# Antibody variants against a bacterial PIN domain-containing protein

Target, a bacterial PIN domain-containing protein: MQNVALIDSGPVVALFNTNDRFHKSTYKFIKSYKGSLFSSWPVVTEVVYLLSFSIDAQSDFLEWIERGSIQILDIQLEDLRYIKTRMKKYSDLSMDLADASLMCIAERQGIERIISIDSDFSIYKTLKGKFLQNLLKV

Starting antibody Fv, numbered sequentially along each chain: VH: EVTLKESGPALVKPTQTLTLTCTFSGFSASRATTEAGWIRQPPGKALEWLANIDVVDDKYYNPSLKNRLTISKDTSKNQVVLTMTNMDPVDTATYYCARVTLIDDVVWGQGTMVTVSS VL: DIQMTQSPSSLSASVGDRVTITCLASEDLYNRLAWYQQKPGKAPKLLIYAADRLDSGVPSRFSGSGSGTDYTLTISSLQPEDFATYYCQQYVSDVWTFGGGTKVEIK

The predicted pose of the binder on its target:
């Protein structure tokens, strides 16, 4: 699968919040990005929470998913062993479920690229000891 | 429900400047993912894109008409404005505004017929 | 600029016919292609976005297909209300480009 990337909560919140410090740079990046985007339901839940200041922003985000701009992948019960192990490993960075779910999907789907504002993805490693390549320069 | 309404003169004389206003209802022109634009259609002919303005106020113009067009957004009035200078009878057309979002949602106005004649 | 070549420019068909309209782009659109239906005196109506996704309320007899530079609109069984002009449009670039249109007429 060529030209695919994961997307984290930070860029999505920045895209749908005009007051976000990274709104302009994220909008321009997403508009020009021509590959496929993947994320997780934990990330969706986190974004909806962080957009709670505006039902319109929440609705626009959910419409963006519904119309197919980003594919949301499930986390299964058998993934919890991986997720628990990674959250314990990165507990000093307070790795949350959203971050762990993206690492899980990266391992499962063989995805090597991520769109994130968060510097913690420069620290998280796959089981093979590799970093995801962050495509967003902020 | 999102609607767009074009307003402006129905009749313009050659050489005059046309100003068209698109007013959004049920949706804010300042919304984070909204791009707006103008398209025209001469009677019996194909659609022709004129200009658009994106979320961050970058402006894009049809190259063949670039010197004659100006697009702007007035978020306080929930409007997008097109100005076209030096009108000519060949510019007689129905002028539409449209809103496009990053979510590929497209809404067109009803259009306004502009006739250019002496 | 991306050039859009739409064919045929017109066609005649009977109710019940399968109709195919093609749109060729000068470069890859990455599925950022829309199809519109326009009836005389009306604004264009979105049918298909993202190359193959039906807009809300569009009958299932309409379908979009293709990738890269080659895209197709298909009407599986033409109905009387489908006699109209159809346009493709790319939205990959900051310059929106429409195809020249295909007029579908009753035979």
């Amino acid at each position: 699968m060529q030209n695919v990337a994961l997307i984290d909560s930070g860029p999505v919140v920045a895209l749908f919040n005009t007051n976000d410090r990274f709104h302009k740079s994220t909008y321009k990046f997403i508009k020009s990005y021509k590959g496929s985007l993947f994320s997780s339901w934990p990330v969706v839940t986190e974004v909806v929470y962080l957009l709670s200041f505006s039902i319109d922003a929440q609705s626009d985000f959910l419409e963006w998913i519904e119309r197919g701009s980003i594919q949301i992948l499930d986390i299964q019960l058998e993934d919890l062993r991986y997720i628990k192990t990674r959250m314990k490993k990165y507990s000093d960075l307070s790795m949350d479920l959203a971050d762990a779910s993206l690492m899980c999907i990266a391992e499962r789907q063989g995805i090597e690229r991520i769109i994130s504002i968060d510097s913690d993805f420069s620290i998280y490693k796959t089981l093979k000891g590799k970093f995801l390549q962050n495509l967003l320069k902020v | 429900e999102v609607t767009l309404k074009e307003s402006g003169p129905a009749l313009v004389k050659p050489t005059q400047t046309l100003t068209l206003t698109c007013t959004f209802s049920g949706f804010s022109a300042s919304r984070a993912t909204t791009e707006a634009g103008w398209i025209r259609q001469p009677p019996g002919k194909a659609l022709e894109w004129l200009a658009n303005i994106d979320v961050v106020d970058d402006k894009y113009y049809n190259p063949s008409l670039k010197n004659r067009l100006t697009i702007s957004k007035d978020t306080s009035k929930n409007q997008v404005v097109l100005t076209m200078t030096n009108m000519d009878p060949v510019d007689t057309a129905t002028y539409y505004c449209a809103r496009v979002t990053l979510i590929d949602d497209v809404v067109w106005g009803q259009g306004t017929m502009v006739t250019v004649s002496s | 600029d991306i050039q859009m070549t739409q064919s045929p420019s017109s066609l005649s068909a009977s109710v019940g016919d399968r109709v195919t309209i093609t749109c060729l782009a000068s470069e890859d659109l990455y599925n950022r292609l829309a199809w519109y239906q326009q009836k005389p005196g009306k604004a264009p109506k979105l049918l298909i976005y993202a190359a193959d996704r039906l807009d809300s309320g569009v009958p299932s007899r309409f379908s979009g297909s293709g990738s890269g530079t080659d895209y197709t609109l298909t009407i599986s069984s033409l109905q009387p209300e489908d006699f109209a002009t159809y346009y493709c449009q790319q939205y990959v670039s900051d310059v929106w480009t429409f195809g020249g249109g295909t007029k579908v007429e009753i035979k």

All structures and binding changes here are computed predictions, not laboratory measurements.

## 1. VH E35->W + VL R32->D

VH E35 forms a salt bridge with target K31, and VL R32 hydrogen-bonds to the backbone of target K31 and Y33. Is the double mutant a better, worse or equivalent binder?

Result: Predicted to be far worse. The antibody cannot be placed reliably on the target, and neither mutation can be singled out. The starting design remains the incumbent, the best so far.

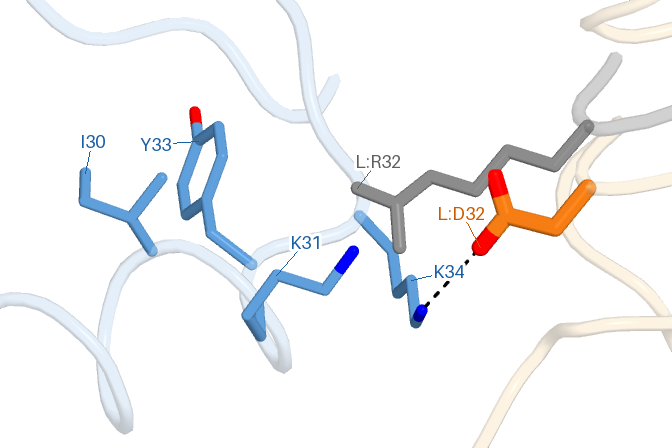
VL R32->D (old side chain gray, new orange) beside target I30, K31, Y33 and K34 (blue). The close-ups each come from a single predicted structure, whose polar contacts are dashed; some don't hold up in repeat predictions, and the text doesn't count them.

## 2. VH A32->V

VH A32, in CDR-H1, rests against target F16. Is valine affinity-enhancing, affinity-reducing or affinity-neutral?

Result: Predicted to be affinity-neutral, so alanine stays. Valine also reaches target T18 and H23, and VH T33 meets target D60, but VH L102 leaves target K31. These changes may cancel.

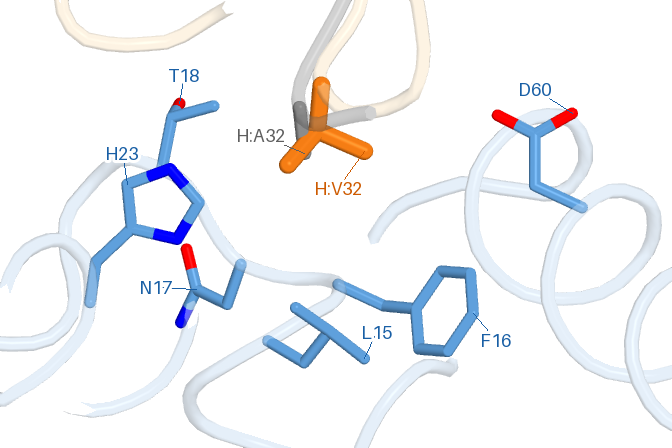
VH A32->V near target F16, T18 and H23.

## 3. VL Y49->Q

Framework residue VL Y49 lies against target R67. Does glutamine improve, impair or maintain binding?

Result: It is expected to impair binding. Glutamine only grazes target R67, which loses its bonds to VL D55 and the VH D104 backbone. The aromatic ring probably positions the arginine for these partners.

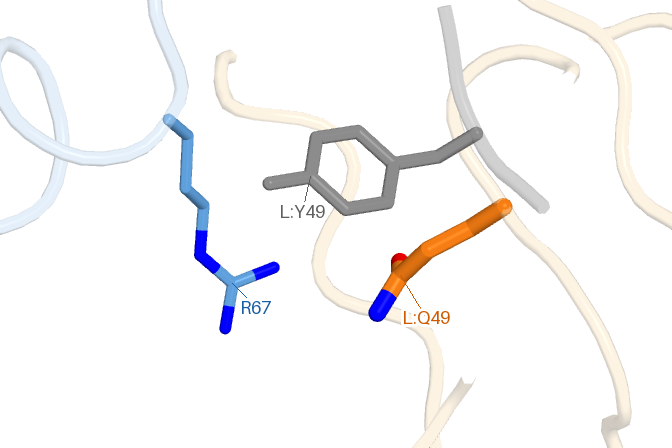
VL Y49->Q beside target R67.

## 4. VH V56->A + VL Y49->Q

VH V56, in CDR-H2, touches target K24 and Y27, while VL Y49 supports target R67. True or false: these mutations would favor binding over the incumbent?

Result: False; they are predicted to disfavor it. Alanine loses target Y27, and glutamine scarcely reaches target R67. Salt bridges from VH D54 to target K31 and VL D55 to target R67 disappear. Glutamine is unfavorable alone, so alanine's share is unclear.

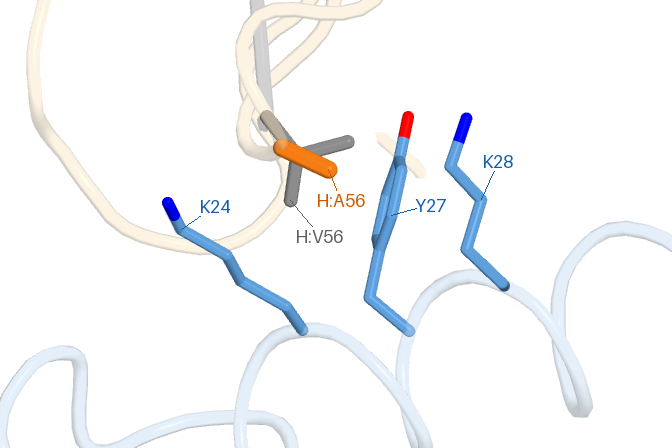
VH V56->A with target K24, Y27 and K28.

## 5. VH V56->I

VH V56 sits against helical target residues K24 and Y27. Does isoleucine weaken or strengthen the association?

Result: Neither, as modelled, so valine stays. Isoleucine adds contact with target K28, which loses its bonds to VH D54, D58 and Y60. Extra packing seems to offset lost polar interactions.

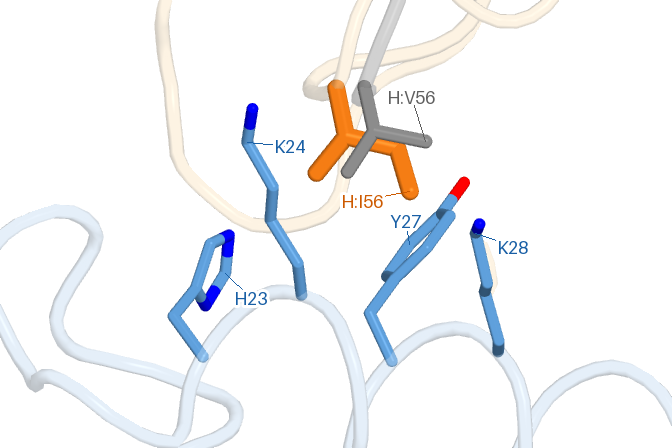
VH V56->I near target H23, K24, Y27 and K28.

## 6. VH E35->L

VH E35, in CDR-H1, pairs with target K31. Does leucine make a better, worse or equivalent binder?

Result: Equivalent in prediction, and not kept. Leucine makes no lasting target contact, while VL D94 settles against target K31. The glutamate appears dispensable, perhaps because other acids already serve this lysine.

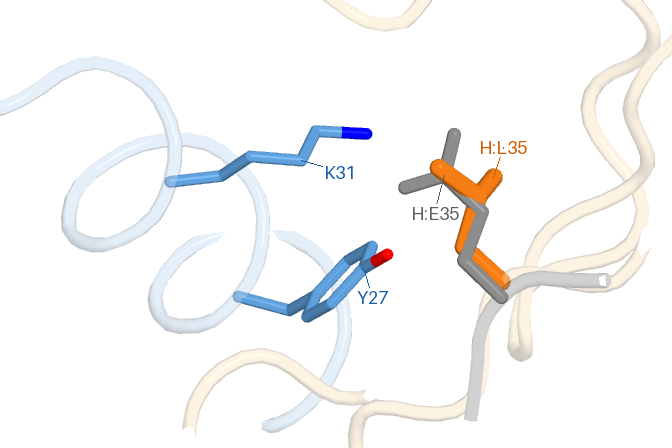
VH E35->L with target Y27 and K31.

## 7. VH Y60->R

VH Y60, in CDR-H2, hydrogen-bonds to target K28. Is arginine affinity-enhancing, affinity-reducing or affinity-neutral?

Result: Predicted to be affinity-enhancing, and this design becomes the incumbent. Arginine finds no stable partner on the target, and VH D54 loses its salt bridge to target K28. The contacts do not explain the gain.

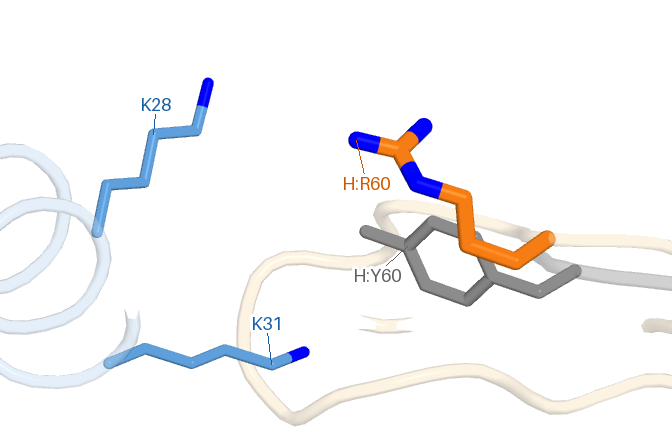
VH Y60->R near target K28 and K31.

## 8. VL R32->G + VL D55->R

VL R32, in CDR-L1, bonds to the backbone of target K31 and Y33. VL D55, in CDR-L2, pairs with target R67. Do these mutations improve, impair or maintain binding?

Result: They impair predicted binding. Glycine loses the backbone bonds, and VL R55 sets a positive charge beside target R67, which now pairs with VH D105. Lost bonds, repulsion or both could be responsible.

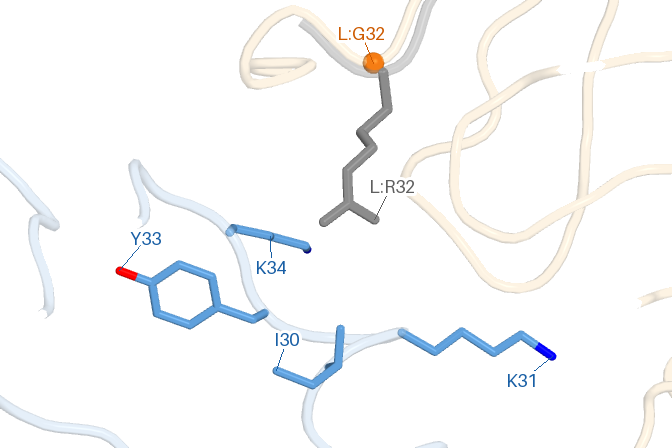
VL R32->G beside target I30, K31, Y33 and K34.

## 9. VH V56->Y

In the incumbent, VH V56 touches target K24, Y27 and K28. True or false: tyrosine would favor binding?

Result: False; computed binding is weaker. Tyrosine lies against target H23, K24 and Y27, hydrogen-bonding to H23 and the K24 backbone, but leaves K28. Since isoleucine is tolerated, the ring may be too bulky for this helical surface despite its added bonds.

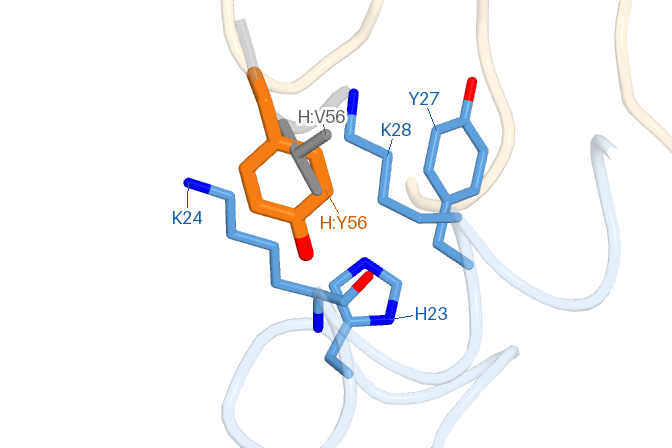
VH V56->Y with target H23, K24, Y27 and K28.

## 10. VH A29->V + VH V100->Y

Neither VH A29 in CDR-H1 nor VH V100 in CDR-H3 consistently touches the target. Does enlarging both weaken or strengthen the association?

Result: It strengthens the modelled association, and both mutations join the incumbent. Neither new residue engages the target, and VH R60 approaches the like-charged target K31, so contacts offer no explanation. Either mutation might help shape the loops.

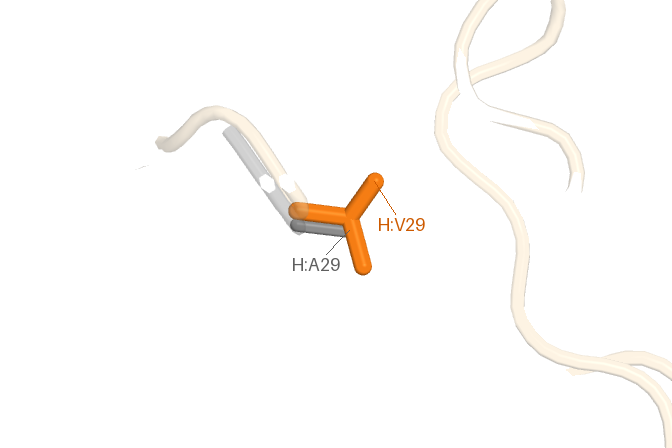
VH A29->V, with no target residue close enough to draw.

## 11. VH D104->W

VH D104, in CDR-H3, hydrogen-bonds through its backbone to target R67. Does tryptophan make a better, worse or equivalent binder?

Result: Predicted to be equivalent, so aspartate stays. The bond survives, and VH I103 gains packing against target R67. A backbone contact plausibly leaves the side chain free to vary.

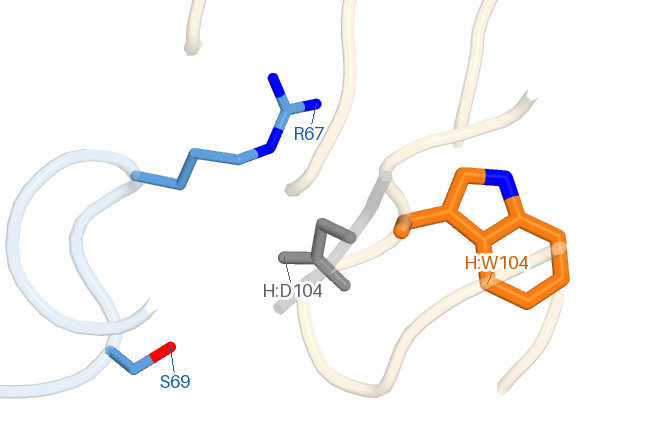
VH D104->W near target R67 and S69.

## 12. VH I103->A

VH I103, in CDR-H3, contacts target F16, E63 and W64, and its backbone bonds to target R67. Is alanine affinity-enhancing, affinity-reducing or affinity-neutral?

Result: Affinity-enhancing in prediction, and carried forward. Alanine keeps the backbone bond and nestles against target E63, W64 and R67. The VH L102 backbone gains a hydrogen bond to target S69, and VH D105 meets target R67. A smaller side chain may let the loop sit closer.

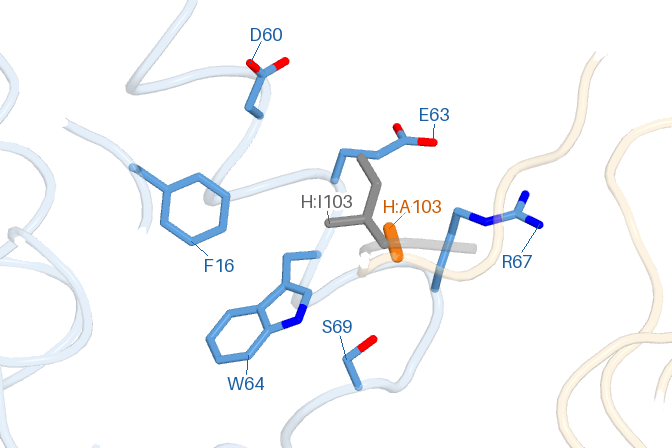
VH I103->A among target F16, E63, W64, R67 and S69.

## 13. VH A103->P

VH A103 touches target E63, W64 and R67, with a backbone bond to the last. Does proline improve, impair or maintain binding?

Result: It is predicted to impair binding. Proline loses that bond and target E63, while VH L102 loses target L15, K31 and S69. Proline lacks an amide hydrogen and restricts the backbone, which probably distorts the loop.

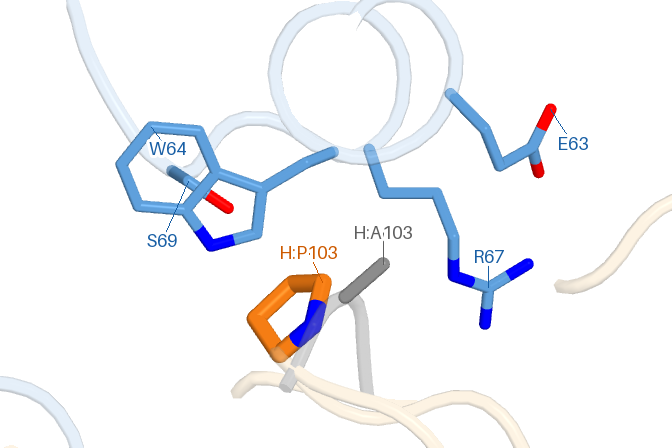
VH A103->P with target E63, W64, R67 and S69.

## 14. VH S30->L + VH L102->K

VH S30, in CDR-H1, brushes target T18. VH L102, in CDR-H3, fits against target L15, Y27 and K31. True or false: these mutations would favor binding?

Result: False; they are expected to disfavor it. VH L30 stays peripheral. Lysine keeps target Y27 and the backbone bond to S69 but loses L15 and K31. Charge in a largely hydrophobic patch is the likelier cause, though neither mutation is tested alone.

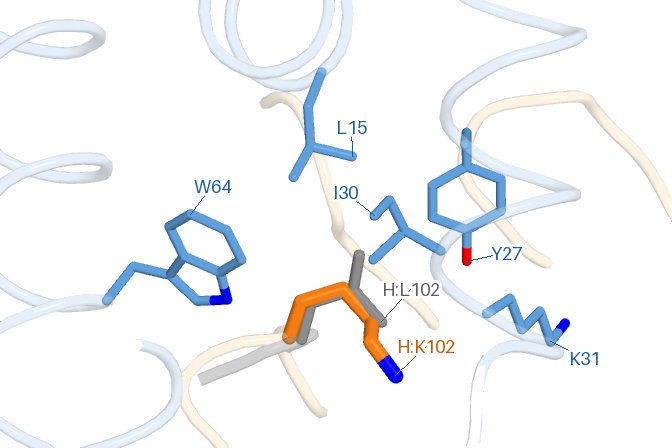
VH L102->K among target L15, Y27, I30, K31 and W64.

## 15. VH D104->Y

VH D104 still holds target R67 through its backbone. Does tyrosine weaken or strengthen the association?

Result: Neither, as computed, and the incumbent stands. That bond persists, although VH L102 loses its bond to target S69. As with tryptophan, side-chain identity seems to matter little.

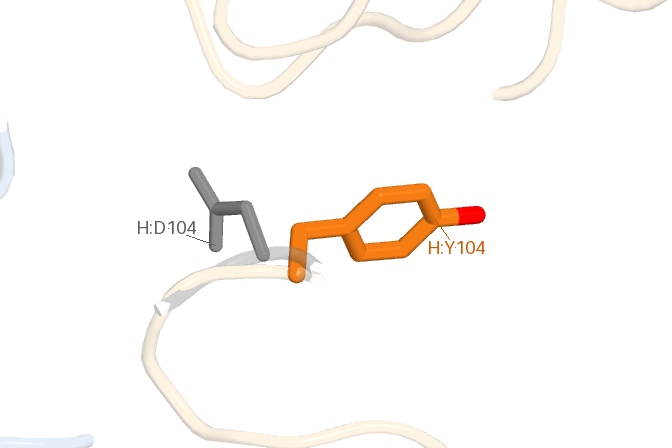
VH D104->Y, with no target residue drawn.

## 16. VH V56->I + VL Y49->L

VH V56 touches target K24 and Y27. VL Y49 lies against target R67 and hydrogen-bonds to its backbone. Is this design a better, worse or equivalent binder?

Result: A worse binder in prediction. Isoleucine reaches target K28, which parts from VH D58, while VL D94 pairs with target K31. Leucine loses target R67, and VL R53 leaves target G68. Isoleucine alone is neutral in design 5, suggesting that the missing tyrosine matters more.

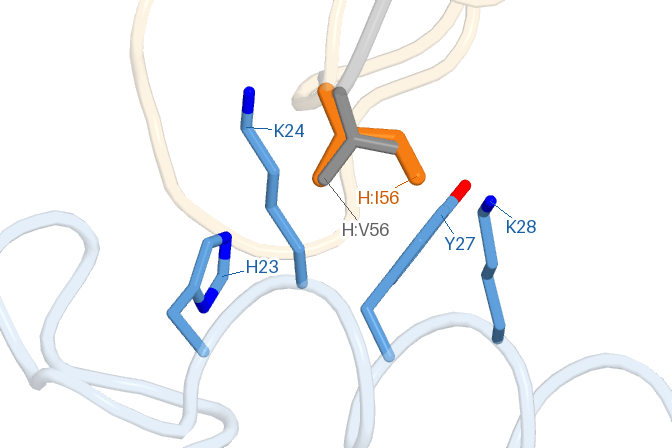
VH V56->I beside target H23, K24, Y27 and K28.

## What this target wants from a binder

Design 12 is best overall, with far better predicted binding than the start. It carries VH A29->V + VH Y60->R + VH V100->Y + VH I103->A.

Its sequence: VH: EVTLKESGPALVKPTQTLTLTCTFSGFSVSRATTEAGWIRQPPGKALEWLANIDVVDDKRYNPSLKNRLTISKDTSKNQVVLTMTNMDPVDTATYYCARYTLADDVVWGQGTMVTVSS VL: DIQMTQSPSSLSASVGDRVTITCLASEDLYNRLAWYQQKPGKAPKLLIYAADRLDSGVPSRFSGSGSGTDYTLTISSLQPEDFATYYCQQYVSDVWTFGGGTKVEIK

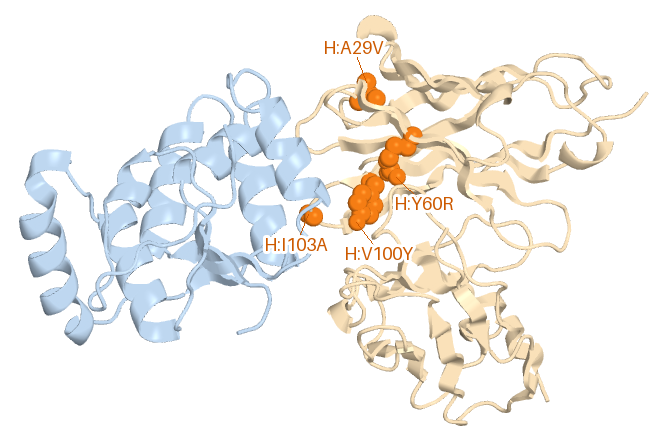
The final complex, target pale blue and binder pale orange, with side chains changed from the start as orange spheres.

The predictions favor surrounding target R67 with tyrosine at VL 49, an acid at VL 55 and the backbone of VH 103 and 104. Alanine suits VH 103, while VH 104 tolerates large aromatics. Hydrophobic VH L102 covers target L15, Y27 and K31, and valine or isoleucine at VH 56 fits target K24 and Y27.

Around these, VH R31 pairs with target D56 and D60, VH acids meet target K28 and K31, and VL R32 holds the backbone of target Y33. The predictions also favor VH R60 and the VH V29 and Y100 pair, although direct contacts do not explain why.

They argue against glutamine at VL 49, proline at VH 103 and tyrosine at VH 56. Paired mutations also caution, less conclusively, against leucine at VL 49, positive charge at VH 102 or VL 55, and replacing VL R32.